Client: A lone tryptophan, the only one in my target, lies near the surface I want to cover. The target is a DUF177 domain-containing protein from Bacteroidota, and the binder is a 65-residue minibinder.

Target sequence: MKKEKQFEIKFAYLKAGLHQFSYRIDEKFFVDLNSADIIDSMLNVDVELMKEDNLLVLEFDIDGSVTVCCDRCSDNMELAIDCNNRLIVKFGENLLEETDEIIMIPAKENSIDIASYIFEYIHLQLPQRKVHEVAACNADAIKRLNGLNGKVNGEATVDPRWEVLKNLKLDS

Starting binder: NPMITVYLRIVRTLMRRLREALAEQRRARNSSRRRRRAIRLQIYYNTRYIIKYARRALELIRAAQ

How do they fit together?

Consultant: Every structure and outcome here is computed, not measured. That tryptophan is target W162. The binder's first helix lays M3, V6, I10 and L14 along a patch around target F119 and L124, while its arginines pair with target D100 and E120. Its second helix reaches target D37, Q128 and K130. Each mutant is made from, and compared with, the best design so far, which we call the reference. Swap positions always belong to the binder.

Client: Take R to H at position 12 and R to G at position 17. In the first helix, R12 forms a salt bridge with target D100, and R17 hydrogen-bonds to the backbone of target L124.

Consultant: This mutant is predicted to bind worse, and it has no reliable placement on the target. Histidine is shorter and mostly neutral, while glycine has no side chain and loosens helices, so either swap could be responsible.

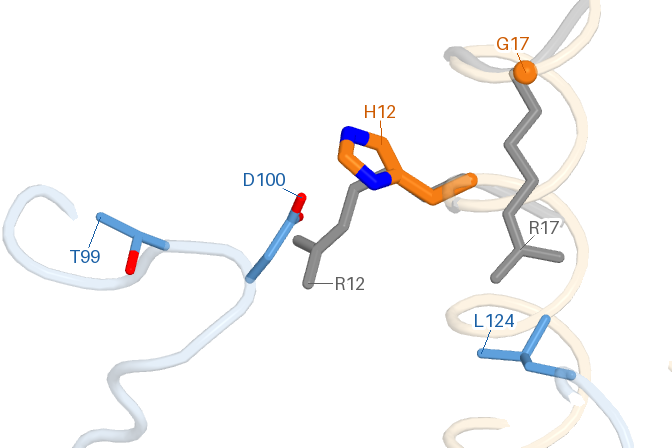
R to H at position 12 and R to G at position 17, with old side chains gray, new ones orange, and target T99, D100 and L124 blue. Dashes in these pictures mark polar contacts in a single prediction; the text follows the consensus of the predictions, so the two can differ.

Client: What about R to W at position 17, replacing that same backbone partner, with N to L at position 46? N46, in the second helix, grazes target Q128.

Consultant: That is a far better predicted binder, and it becomes the reference. W17 rests on target L124, and L46 brushes target P127. The binder shifts, bringing its L41 onto target V131 and its Y45 from target Q128 to P127 and K130. Nonpolar side chains probably suit this leucine and proline surface, though neither swap can take the credit alone.

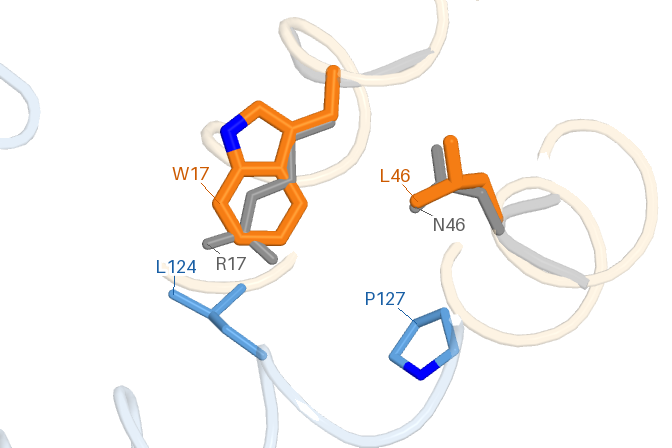
R to W at position 17 and N to L at position 46, beside target L124 and P127.

Client: Consider I to H at position 10, L to F at 46, Y to W at 49 and Y to N at 53. On the target, I10 meets E120 and L124, L46 brushes P127, Y49 covers L126, P127 and K130, and Y53 contacts D37 and H123.

Consultant: Expect a much weaker binder, with no dependable pose. Polar histidine may sit badly against target L124, and asparagine lacks tyrosine's reach, but the four effects cannot be separated.

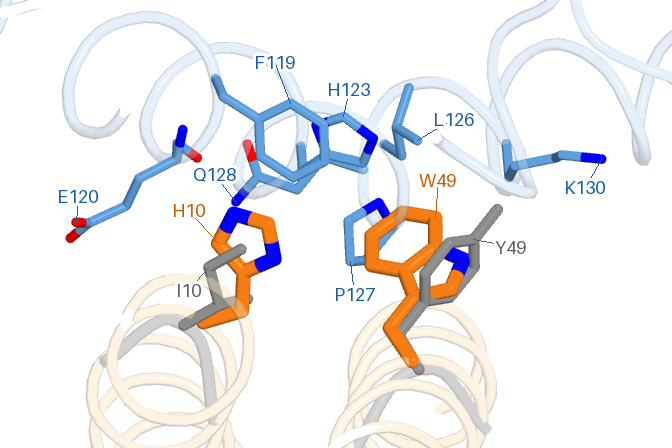
Y to W at position 49 and I to H at position 10, near target E120, P127 and K130.

Client: And R to F at position 9, I to E at 10, L to I at 14 and R to H at 29? R9 bonds to target E120 and the D100 backbone. I10 and L14 share target L124, while loop residue R29 has no lasting partner.

Consultant: It is predicted to bind far worse, and its placement is uncertain. Removing a positive charge and adding a negative one beside target E120 plausibly turns attraction into repulsion.

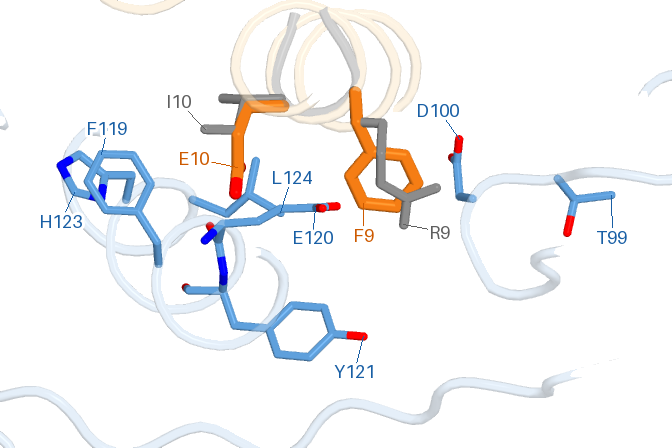
R to F at position 9 and I to E at position 10, near target D100, E120 and L124.

Client: How about R to K at position 26, R to P at 40, Y to K at 49 and Y to I at 53? Neither arginine holds the target, while the tyrosines lie against target P127 and D37, respectively.

Consultant: A far poorer predicted binder results, without a trustworthy pose. Two aromatic contact surfaces disappear, and proline may also disrupt the second helix.

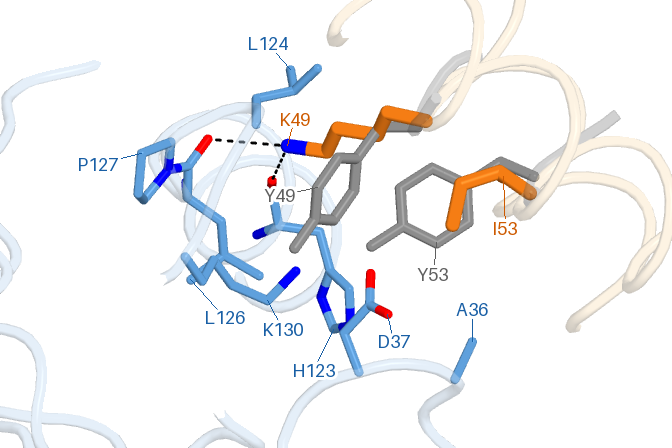
Y to K at position 49 and Y to I at position 53, near target D37, H123 and P127.

Client: Suppose we combine V to P at position 6, L to A at 14, W to K at 17 and R to L at 40. V6 sits on target S116 and F119, L14 and W17 sit on target L124, and R40 is free.

Consultant: This is expected to be a much weaker binder. No clear pose emerges. Proline probably strains the first helix, while alanine and lysine offer target L124 less nonpolar cover.

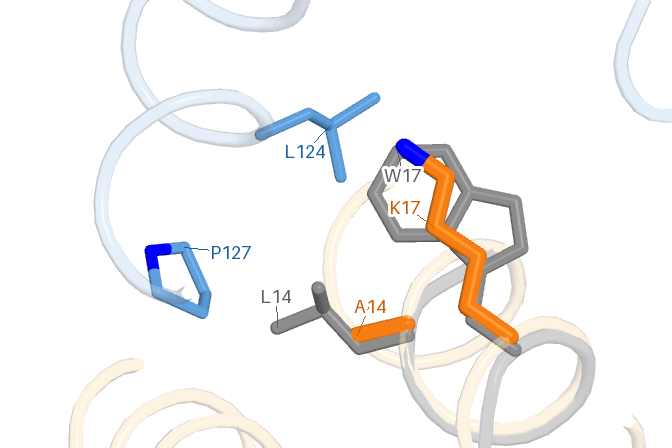
W to K at position 17 and L to A at position 14, beside target L124 and P127.

Client: What of L to F at position 41 and K to E at 52? L41 touches target V131 and L165, and K52 pairs with target D37.

Consultant: Predicted binding is about the same, so the reference stays. F41 still meets target V131, E52 has no steady partner, and binder M3 slips off target L33. The salt bridge looks dispensable, unless phenylalanine offsets its loss.

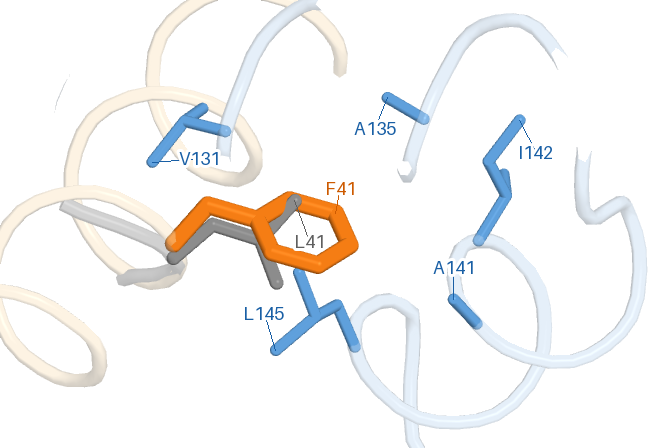
L to F at position 41, near target V131, A135 and L145.

Client: And Y to R at position 44 with R to Q at 56? Neither second-helix residue has a consistent target contact in the reference.

Consultant: It is predicted to bind about equally well, and neither swap is kept. Q56 meets target A36, and binder Y7 hydrogen-bonds to the backbone of target N34 and A36. However, binder R48 approaches target R72, and those like charges may cancel the gains.

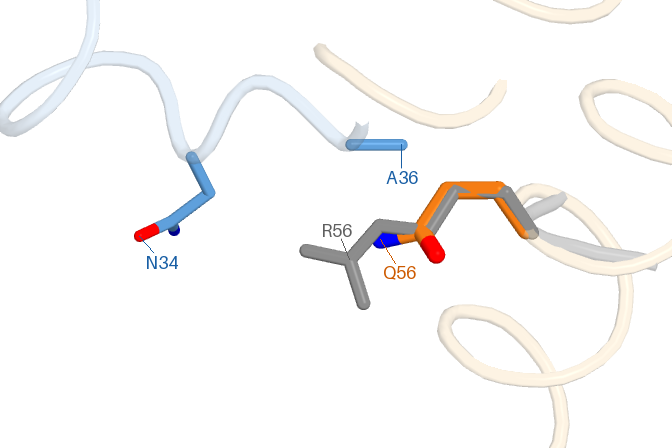
R to Q at position 56, beside target N34 and A36.

Client: Take R to I at position 9 and Q to E at 42. R9 links target E120 and D100, and Q42 only skims target V131.

Consultant: The mutant is a far poorer predicted binder and cannot be placed reliably. Isoleucine cannot replace arginine's charge or side-chain hydrogen bonds. Both mutants lacking R9 fare badly, which suggests it matters, though neither changes it alone.

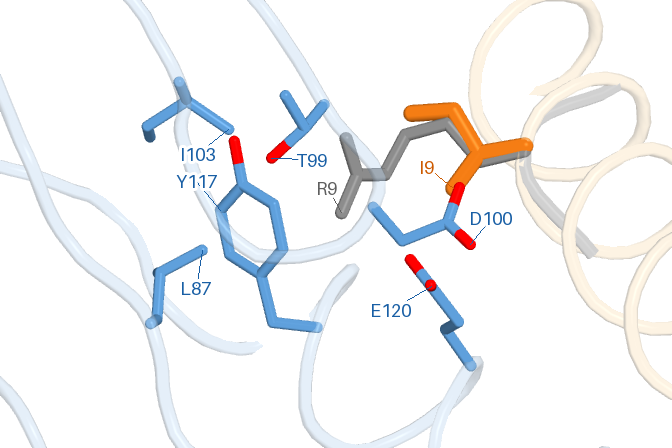
R to I at position 9, near target D100, Y117 and E120.

Client: In the second helix, what about R to A at position 34, R to E at 37, A to R at 38 and Y to F at 45? Only Y45 engages the target, at P127, K130, V131 and V134.

Consultant: This one is predicted to bind better, and all four swaps enter the reference. The pose shifts, F45 keeps the same partners, and R38 grazes target L168 and L170. Dropping the hydroxyl may suit that largely nonpolar patch, and thinning the arginine cluster may steady the helix, but the contacts don't settle the cause.

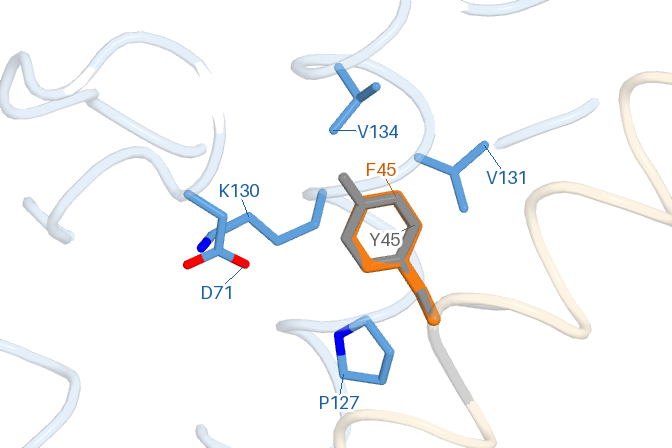
Y to F at position 45, among target P127, K130, V131 and V134.

Client: Consider R to A at position 26, R to K at 29, R to Q at 33 and Y to L at 49. The arginines lack target partners. Y49 lies across target L126, P127 and K130, and hydrogen-bonds to that lysine.

Consultant: It is expected to be a far weaker binder. It docks differently, with L49 against target Q128 instead. Losing the ring is the likeliest cause, since only that swap replaces a contact residue.

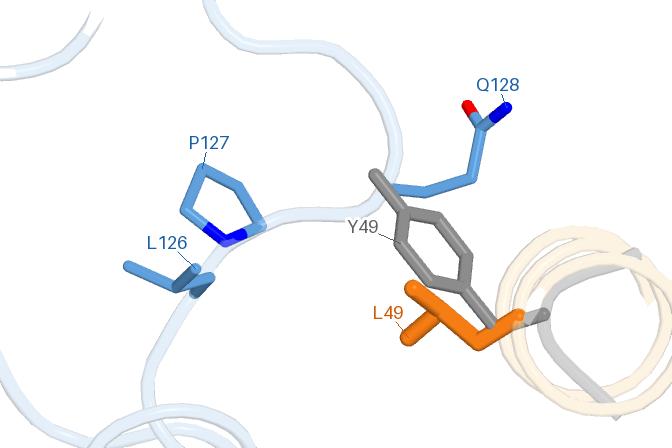
Y to L at position 49, near target L126, P127 and Q128.

Client: And R to Y at position 38 with R to Q at 40? R38 lightly touches target L168 and L170, as R40 does target N146.

Consultant: There is no clear change in predicted binding, and the reference stands. Y38 settles on target V131 and A135, while Q40 skims target L168. Extra packing at this edge apparently adds little.

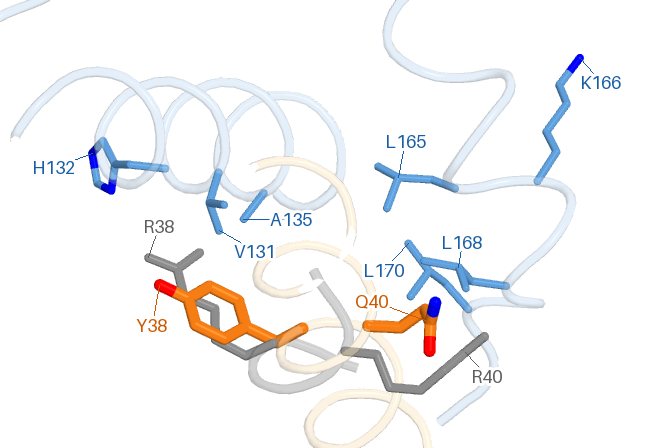
R to Y at position 38 and R to Q at position 40, near target V131, A135 and L168.

Client: What happens with V to L at position 6, R to W at 29, R to S at 40 and Y to N at 53? V6 contacts target S116 and F119, R29 is free, and R40 grazes target N146. Y53 leans on target H123 and D37, hydrogen-bonding to the latter.

Consultant: That mutant is predicted to bind much worse. L6 keeps its partners and adds target E120, while W29 and S40 hold nothing. N53 scarcely reaches target D37, so the missing tyrosine is the main suspect, although leucine's bulk could contribute.

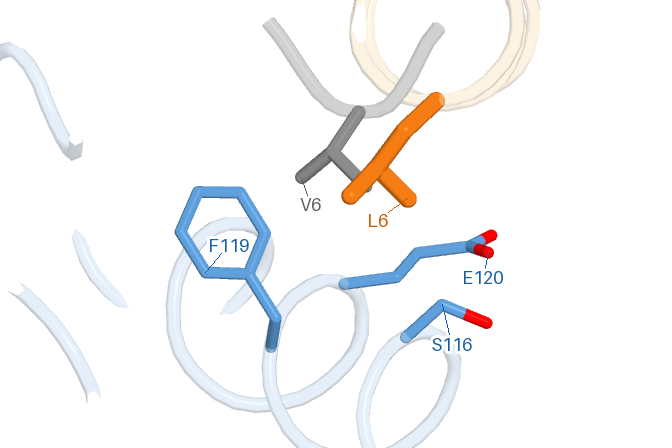
V to L at position 6, beside target S116, F119 and E120.

Client: How about E to D at position 24 and S to T at 31? E24, in the first helix, just reaches target D159, and loop residue S31 has no target partner.

Consultant: Predicted binding holds about level, so neither is adopted. Neither new residue engages the target, though binder L41 picks up target V134. These conservative swaps probably lie too far out to matter.

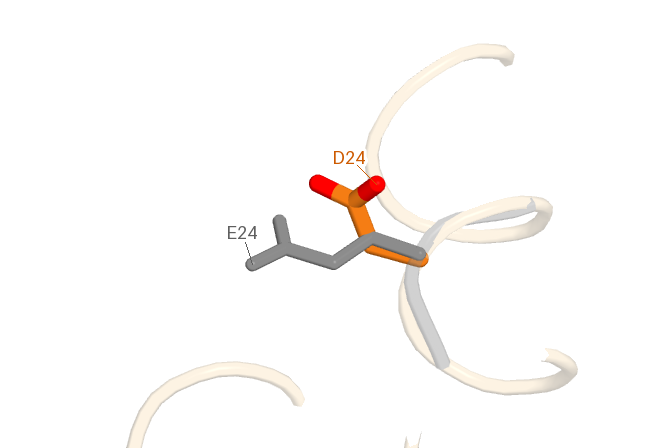
E to D at position 24, with no target residue close enough to draw.

Client: And A to E at position 28 with R to K at 40? A28 is an unengaged loop residue, and R40 has its glancing contact with target N146.

Consultant: It is expected to be neither stronger nor weaker as a binder, leaving the reference in place. Both new side chains stay free. Binder L41 gains target V134 and binder Q42 gains target V131, apparently to little effect.

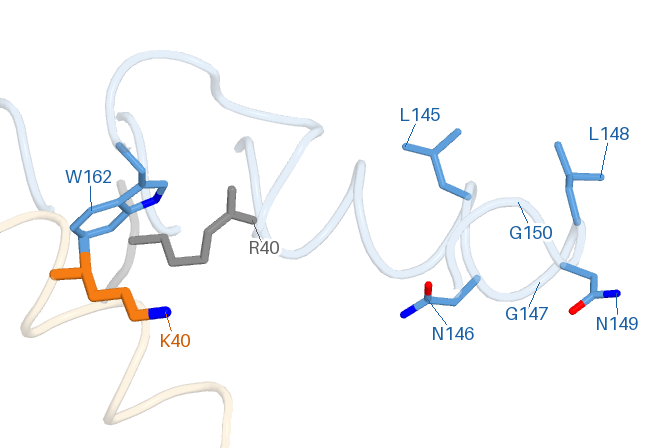
R to K at position 40, near target L145, N146 and W162.

Client: Take W to Y at position 17, L to K at 41, Y to E at 53 and R to H at 56. On the target, W17 covers L124, L41 covers V131, Y53 holds D37 and H123, and R56 brushes N34.

Consultant: This is a much poorer predicted binder, with no credible pose. Glutamate would face the like-charged target D37, and lysine would bring charge to nonpolar target V131. Either could hurt, as could the smaller ring at position 17.

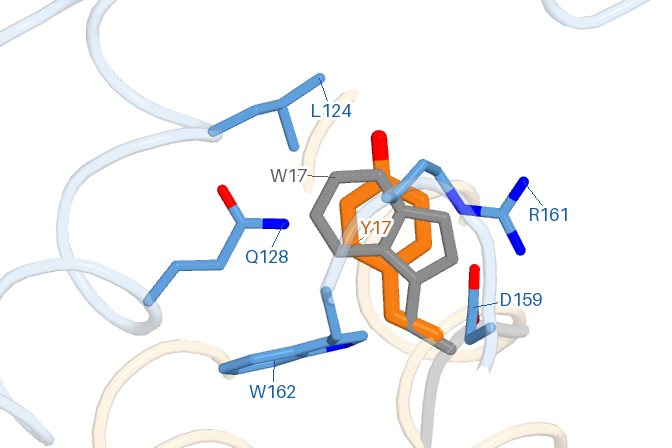
W to Y at position 17, near target L124, Q128 and W162.

Client: What about R to K at position 40 with Y to F at 49? R40 skims target N146, and Y49 both packs against and hydrogen-bonds to target K130.

Consultant: It is predicted to bind about as well as the reference, which we keep. K40 is free, and F49 still covers target L126, P127 and K130 without the hydrogen bond. Set beside the leucine mutant, this suggests that the ring matters more than the hydroxyl.

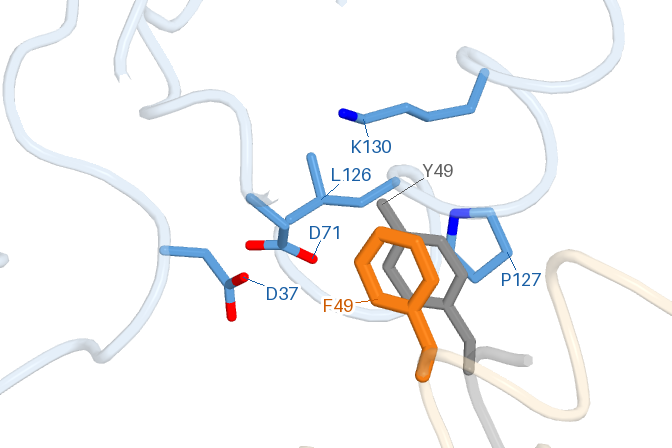
Y to F at position 49, beside target L126, P127 and K130.

Client: Consider Q to M at position 25, E to Y at 37, L to V at 41 and K to Y at 52. Binder Q25 and E37 are unengaged, L41 touches target V131, and K52 pairs with target D37.

Consultant: Expect a weaker binder. Y37 grazes target N146, V41 meets target V131 and V134, and binder W17 gains target Q128. Y52 now lies against target D37, while binder Y53 loses its packing there. That displacement may matter more than the salt bridge, whose loss is tolerated in the mutant carrying E52.

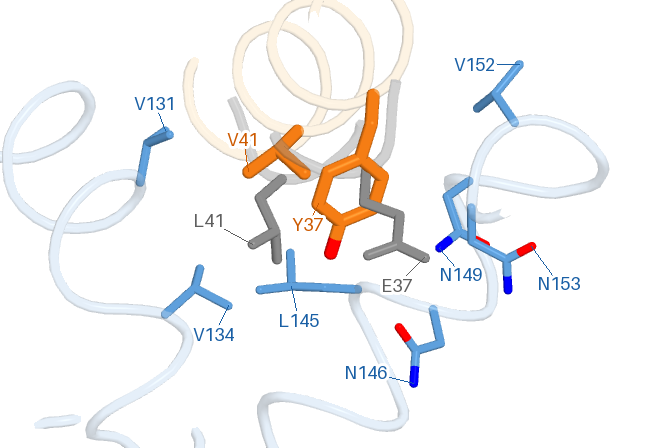
E to Y at position 37 and L to V at position 41, near target V131, V134 and N146.

Client: And I to V at position 10 with R to V at 29? I10 nestles among target F119, E120 and L124, while R29 has no regular contact.

Consultant: The pair is predicted to bind worse. V10 keeps target E120 and L124 but loses F119, and V29 stays free. Binder Y53 trades its packing on target D37 for a hydrogen bond to the backbone of target H123. Valine probably underfills the space, though a loop effect is possible.

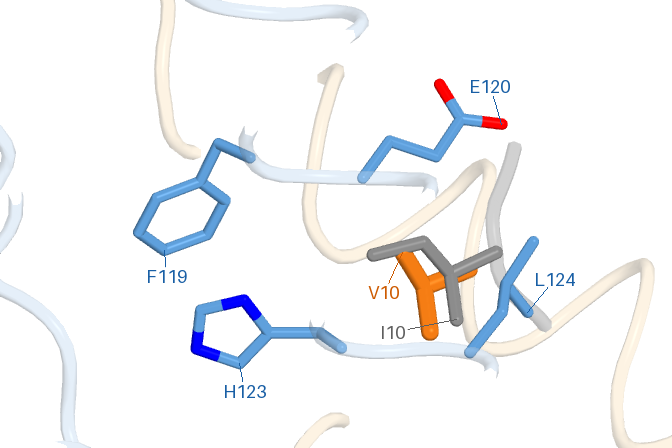
I to V at position 10, among target F119, E120, H123 and L124.

Client: Which design is best overall?

Consultant: The current reference, a far better predicted binder than the start. It carries R to W at position 17, R to A at 34, R to E at 37, A to R at 38, Y to F at 45 and N to L at 46. In its confidently modelled interface, binder Q42 and L46 both rest against that lone target tryptophan, W162.

Final binder: NPMITVYLRIVRTLMRWLREALAEQRRARNSSRARRERIRLQIYFLTRYIIKYARRALELIRAAQ

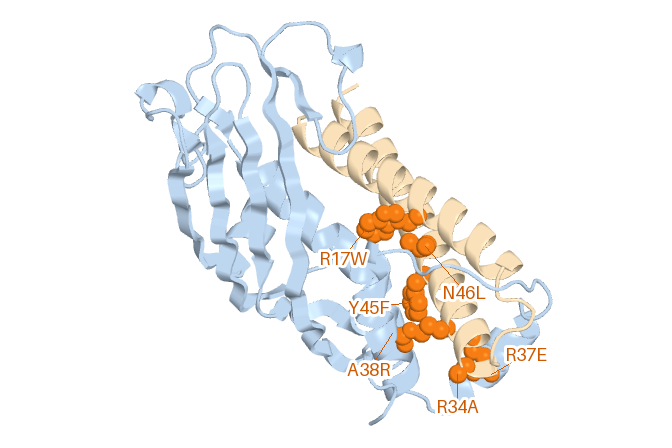
The whole final complex, with the target pale blue, the binder pale orange, and side chains that differ from the start as orange spheres.

Client: So what does this target want from a binder?

Consultant: The predictions favor two helices with a nonpolar face and charged partners alongside, although grouped swaps make each position's role an inference. On the first helix, they favor V6, I10, L14 and W17 covering the patch around target F119 and L124, with arginines at 9, 12 and 16 facing target E120 and D100.

On the second, they favor nonpolar residues at 41, 45 and 46 against target P127, V131 and W162, tyrosine or phenylalanine at 49, and tyrosine at 53 reaching target D37 and H123. Binder positions 24, 28, 31, 38, 40, 44 and 56 appear more forgiving.

They argue against prolines or glycine within the helices, polar or smaller side chains at positions 10 and 14, losing R9 or the rings at 49 and 53, and acids at 10 or 53, where the target is already negatively charged.